A tryptophan on one of the target's strands, with an arginine close by on either side in the sequence, was the most distinctive residue of this site. The target was a DUF3127 domain-containing protein from Bacteroidota, and the binder a 93-residue, three-helix minibinder.

Target sequence: MAQVTITGTIKLVGKTQDVSSTFRKRELVITEPSGQRPQHIPVEFTQDRTSLLDAYKTGDEVSVTCYVNGREWTGRDGVTKYFLSLSGNRIERVGAAAGAVPSGAPATAAVPAVPPPGVADMPPAEDDDLPF

Starting binder: SPSDEMFEEMLEYMLDALRDLREELEEVVKKGRGSPEAERKIRRIMREYYSMMMSRLNKNRDELSDEQYLEVRRLYRKKLRKMYKKYMKKARQ

All structures and changes in binding came from computer predictions, with nothing measured at the bench. Each step made one or more swaps in the working design, meaning the best binder so far.

Computationally, the binder carrying L11->M, E71->D, K79->F and Y84->F bound more favorably than the start, and it became the working design. On helix 1, M11 kept leucine's contact with target F23 but let go of V19. On helix 3, D71 hydrogen-bonded to target T22, where glutamate had only grazed S20 and S21. F79 brushed target V19, and F84 lay against target P131 and F132 as tyrosine had. Binder E8 also gained a hydrogen bond to target T46 and a salt bridge to R49. No single swap could be credited.

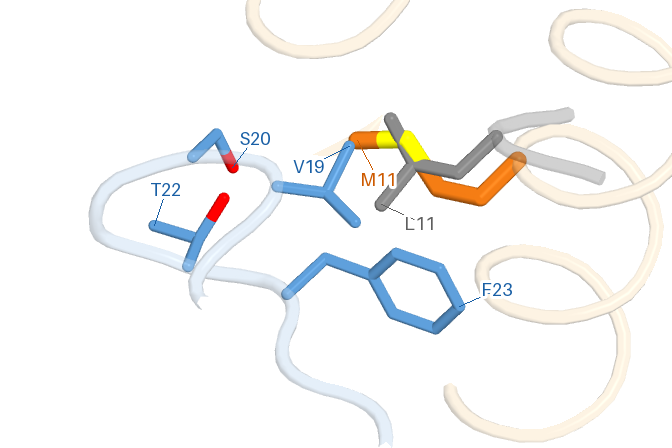
L11->M near target V19, S20, T22 and F23, with the old side chain gray, the new one orange and target residues blue. Dashes in these pictures mark polar contacts in a single prediction; the discussion ignores those that don't recur across predictions.

Relative to the working design, M11->D, E12->L, M46->T and R74->Q together left the predicted association about the same, and were not kept. The pose, however, was different. D11 left target F23 for W73 and a salt bridge with R76, while L12 traded a salt bridge with target K25 for contact with F83. T46 still met target F132, and position 74 still had no steady partner.

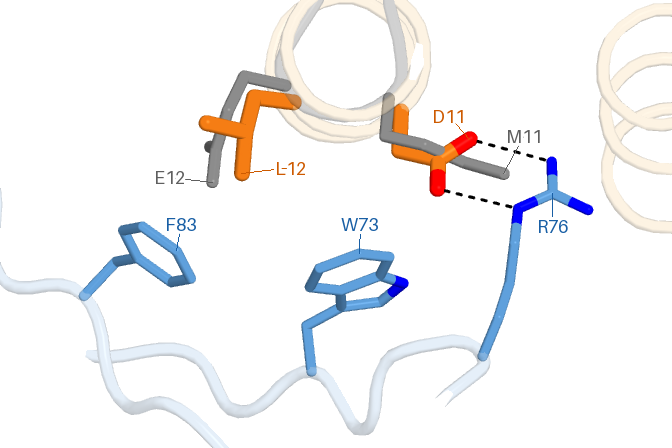
E12->L and M11->D with target W73, R76 and F83, the old binder laid onto the new pose.

The E12->K variant's predicted affinity decreased, and glutamate stayed. E12, on helix 1, had paired with target K25 while sitting near the like-charged E44. Lysine instead lay along target R71 and hydrogen-bonded to S87. In this background, the new contacts apparently did not repay the lost salt bridge.

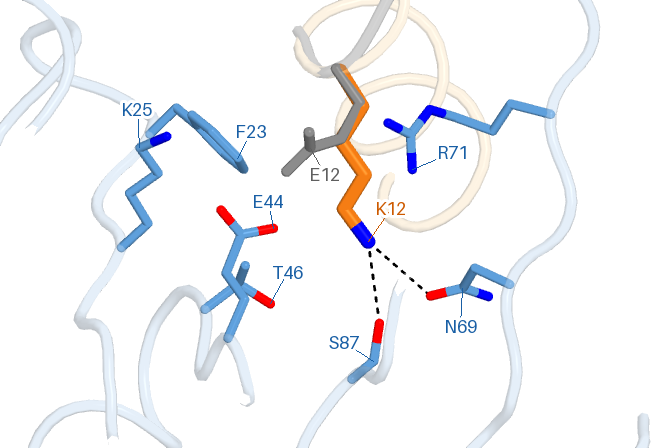
E12->K among target K25, E44, R71 and S87.

In the model, the binder carrying Y49->Q bound far less favorably, and was dropped. The helix 2 tyrosine had rested against target W73 and R76; with glutamine, the complex could not be placed reliably. An aromatic ring offers a broad face to tryptophan and arginine, which a small polar amide probably could not replace.

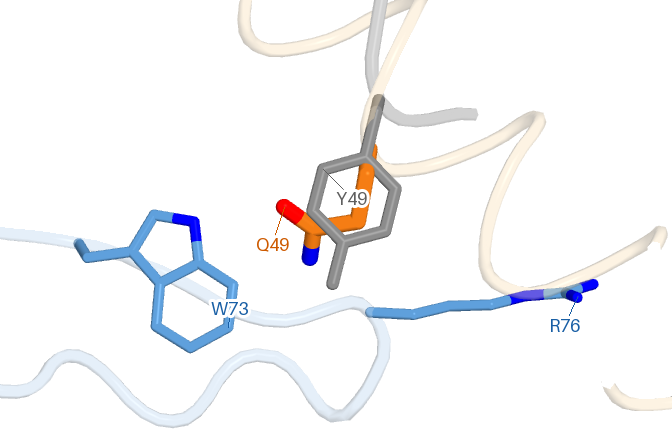
Y49->Q beside target W73 and R76.

Against the working design, M46->A made little difference to the computed association, and was not adopted. Alanine on helix 2 still reached target F132, and binder R81 picked up target P131. Methionine's length seemed dispensable here.

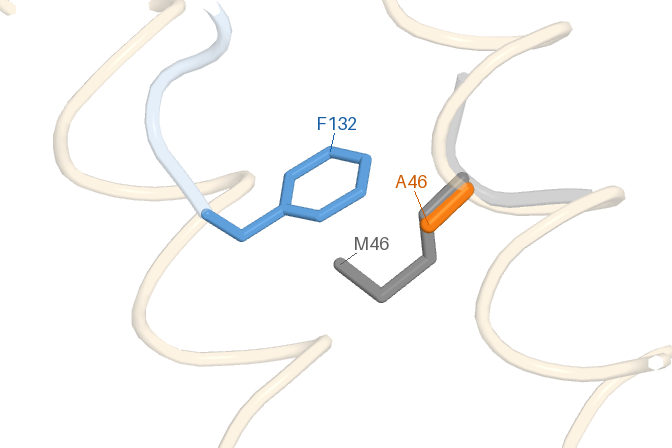
M46->A near target F132, the old binder laid onto the new pose.

With E8->W, Y13->F, R43->P and E48->R, predicted affinity fell sharply, and the set was discarded. No dependable pose emerged. E8 had bonded to target T46 and R49, Y13 had touched target W73, R43 had hydrogen-bonded to the backbone of target P131, and E48 had paired with target R76. Lost polar bonds, a helix-breaking proline and a reversed charge were all plausible causes, but could not be separated.

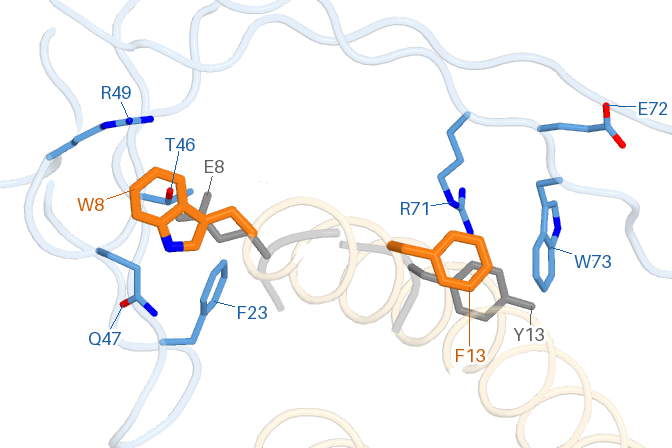
E8->W and Y13->F with target F23, T46, R49 and W73.

Computationally, the binder carrying D20->L bound more favorably, and it became the working design. The helix 1 aspartate had hydrogen-bonded to target W73 and formed a salt bridge with K81. Leucine gave up both bonds but nestled against target W73, K81 and F83. Two aromatic rings and a lysine's hydrocarbon stem make a greasy patch, which likely suited leucine better. Nearby, binder E9 gained a hydrogen bond to target N69, and binder E12 and Y13 reached target R71.

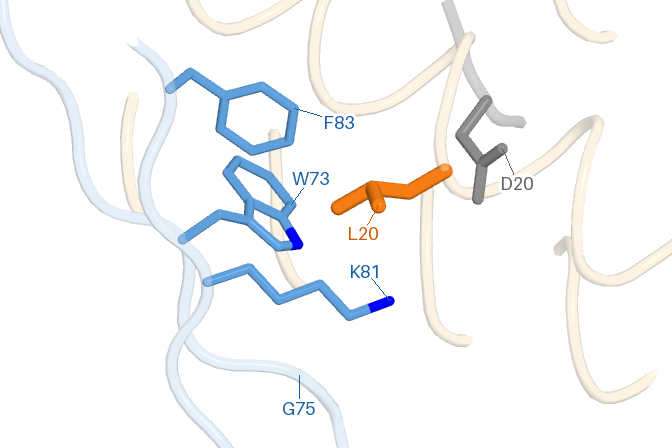
D20->L among target W73, G75, K81 and F83.

Relative to this new working design, E12->N weakened the predicted association, and was rejected. The shorter, neutral asparagine still touched target R71 but had no salt bridge to K25. Binder E9 also lost its bond to target N69, and Y13 its contact with target R71, so the cost may have been spread along helix 1.

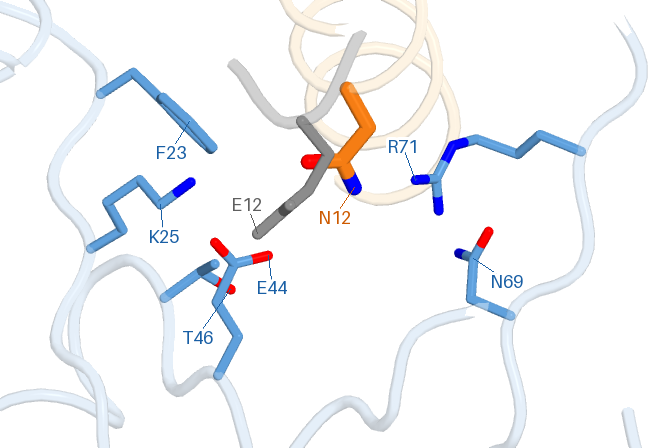
E12->N near target K25, E44, N69 and R71.

The M52->I variant's predicted affinity increased, and it took over as the working design. On helix 2, methionine had touched target W73 and G75; isoleucine kept both and added R76. The stiffer, branched side chain may have fitted this turn more snugly. Contacts explained the gain only partly, since others disappeared, including a hydrogen bond from binder R56 to the backbone of target E72.

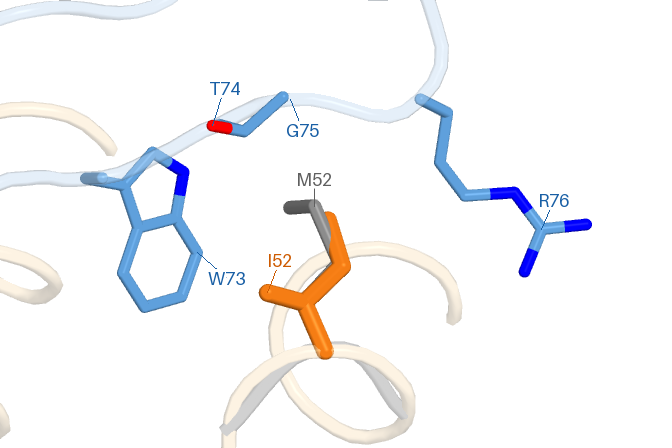
M52->I beside target W73, T74, G75 and R76, the old binder laid onto the new pose.

The binder carrying R74->N was computed to bind comparably to the working design, which stood. The helix 3 arginine had by now formed a salt bridge with target D127, whereas asparagine found no steady partner. That charge pair evidently added little.

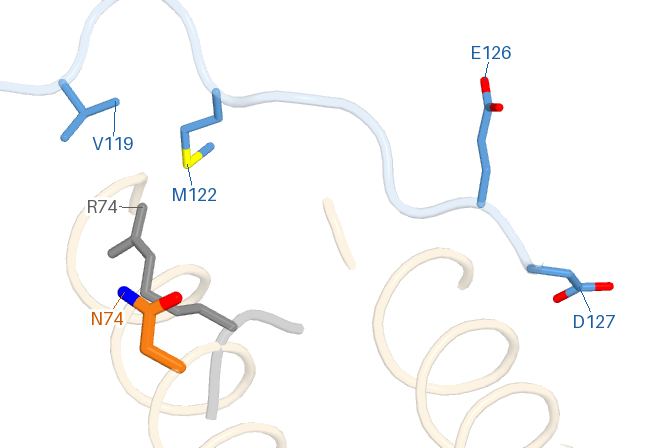
R74->N near target M122, E126 and D127.

Tried again on the current working design, E12->K left the predicted association essentially unaltered, and was not kept. Lysine again lost the bridge to target K25, touched R71 and bonded to S87, while binder R77 gained a hydrogen bond to the backbone of target E126. The same swap had been costly earlier, so glutamate's value seemed to depend on the rest of the binder.

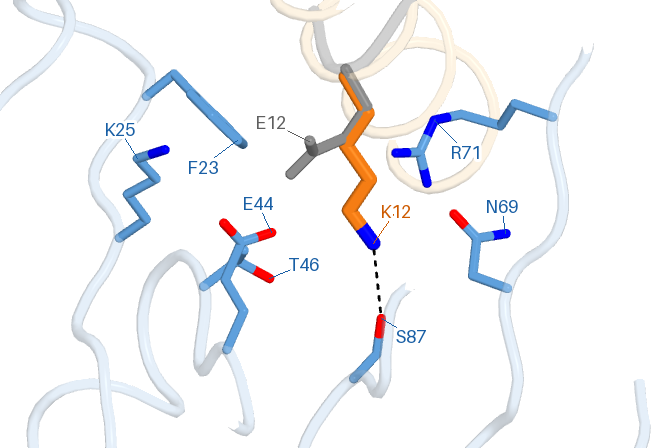
E12->K with target K25, E44, R71 and S87.

For the variant combining E8->D, E12->I, L20->A and R47->E, modelled affinity dropped steeply, and none of the swaps was retained. The pose shifted. D8 hydrogen-bonded to target Q47 in place of glutamate's bonds to T46 and R49, and I12 could not pair with target K25. A20 kept only W73 of leucine's three target partners. E47 and the unchanged binder R43 both lost target F132. With so many losses, no one swap could be blamed.

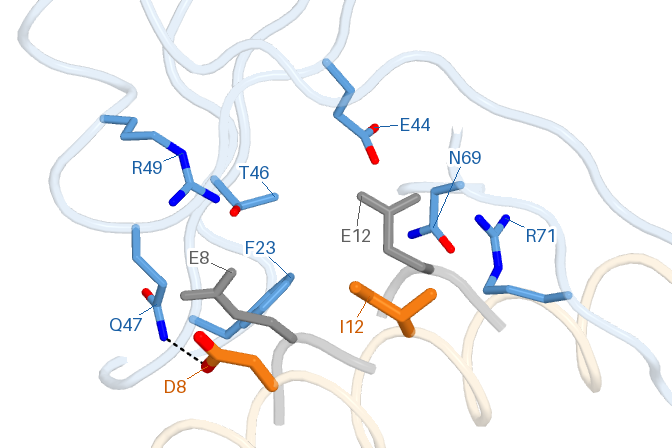
E8->D and E12->I near target F23, T46, Q47, R49 and R71.

Computationally, the binder carrying K85->R bound much like the working design, so lysine remained. This helix 3 swap preserved the charge, and neither side chain had a lasting contact with the target.

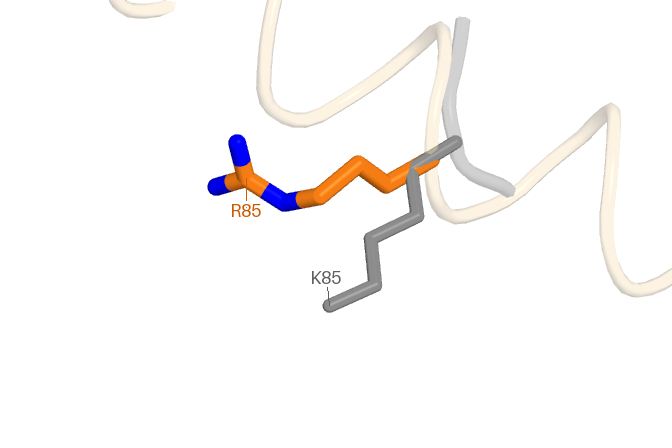
K85->R, with no target residue close enough to draw.

Compared with the working design, R56->K did not appreciably change the predicted association, and was set aside. The helix 2 arginine had already lost its bond to the target, and lysine formed none.

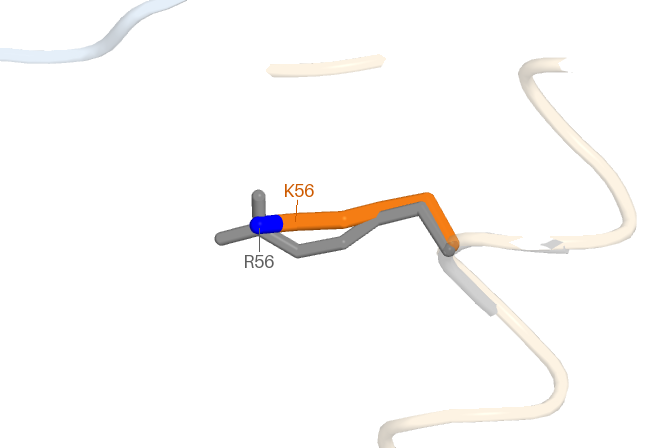
R56->K, with no target residue within drawing range.

The E9->W variant's predicted affinity was maintained, and the working design stayed as it was. Glutamate and tryptophan on helix 1 both leaned on target R71. A large ring can stack on arginine, but here it brought no new partner.

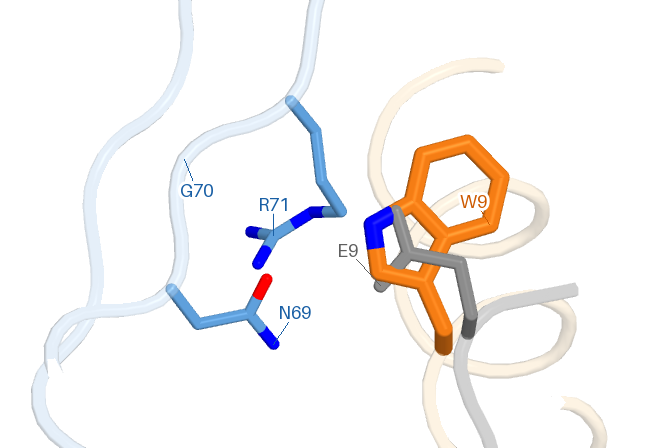
E9->W beside target N69, G70 and R71.

In the model, the binder carrying Y13->F bound comparably, and tyrosine was retained. Either ring on helix 1 met target W73, suggesting that the hydroxyl mattered little, although binder R43 lost its bond to the backbone of target P131. This also made Y13->F an unlikely sole cause of the earlier loss of a reliable pose.

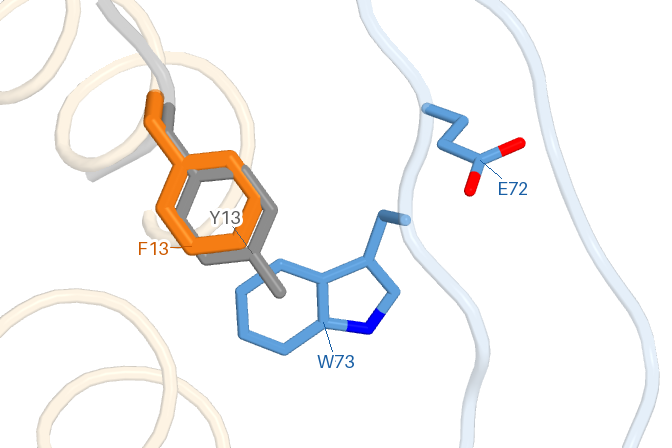
Y13->F next to target E72 and W73.

Relative to the working design, L20->R greatly weakened the predicted association, and leucine stayed. Arginine still touched target W73 and F83 but no longer K81. Binder D16 lost its salt bridge to target R71, and I52 came away from target W73 and G75. A positive charge near target K81 and R71 probably unsettled the whole patch.

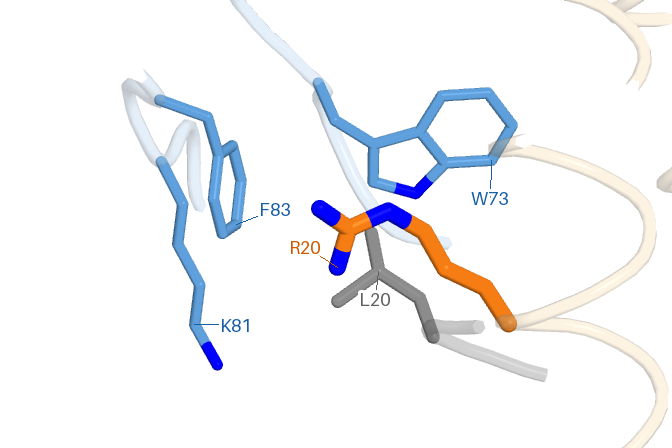
L20->R among target W73, K81 and F83.

The best design overall carried L11->M, D20->L, M52->I, E71->D, K79->F and Y84->F. It was predicted to bind far better than the start, with a confidently modelled interface.

Final binder: SPSDEMFEEMMEYMLDALRLLREELEEVVKKGRGSPEAERKIRRIMREYYSIMMSRLNKNRDELSDEQYLDVRRLYRKFLRKMFKKYMKKARQ

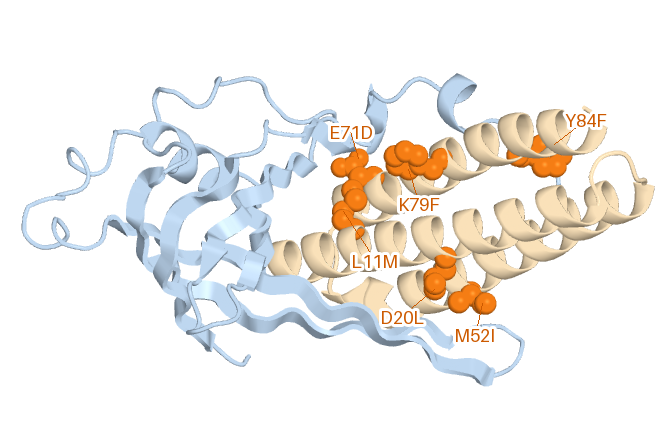
The whole final complex, with the target pale blue, the binder pale orange and side chains that differ from the start as orange spheres.

The predictions favored, above all, a mostly nonpolar collar around target W73: an aromatic ring at binder position 49, leucine at 20, isoleucine at 52, and either tyrosine or phenylalanine at 13. Acidic residues on helix 1 met the target's basic ones, E8 with R49, E12 with K25 and D16 with R71, though E12 helped only in some backgrounds and the other two were never changed alone. At a second patch, binder R43, M46, R47, L80 and F84 surrounded target F132, with alanine sufficient at 46. Binder positions 9, 56, 74 and 85 tolerated the swaps tried, without gain. The clearest things to avoid, by these predictions, were trading the ring at 49 for a polar amide and putting a charge, especially a positive one, at 20.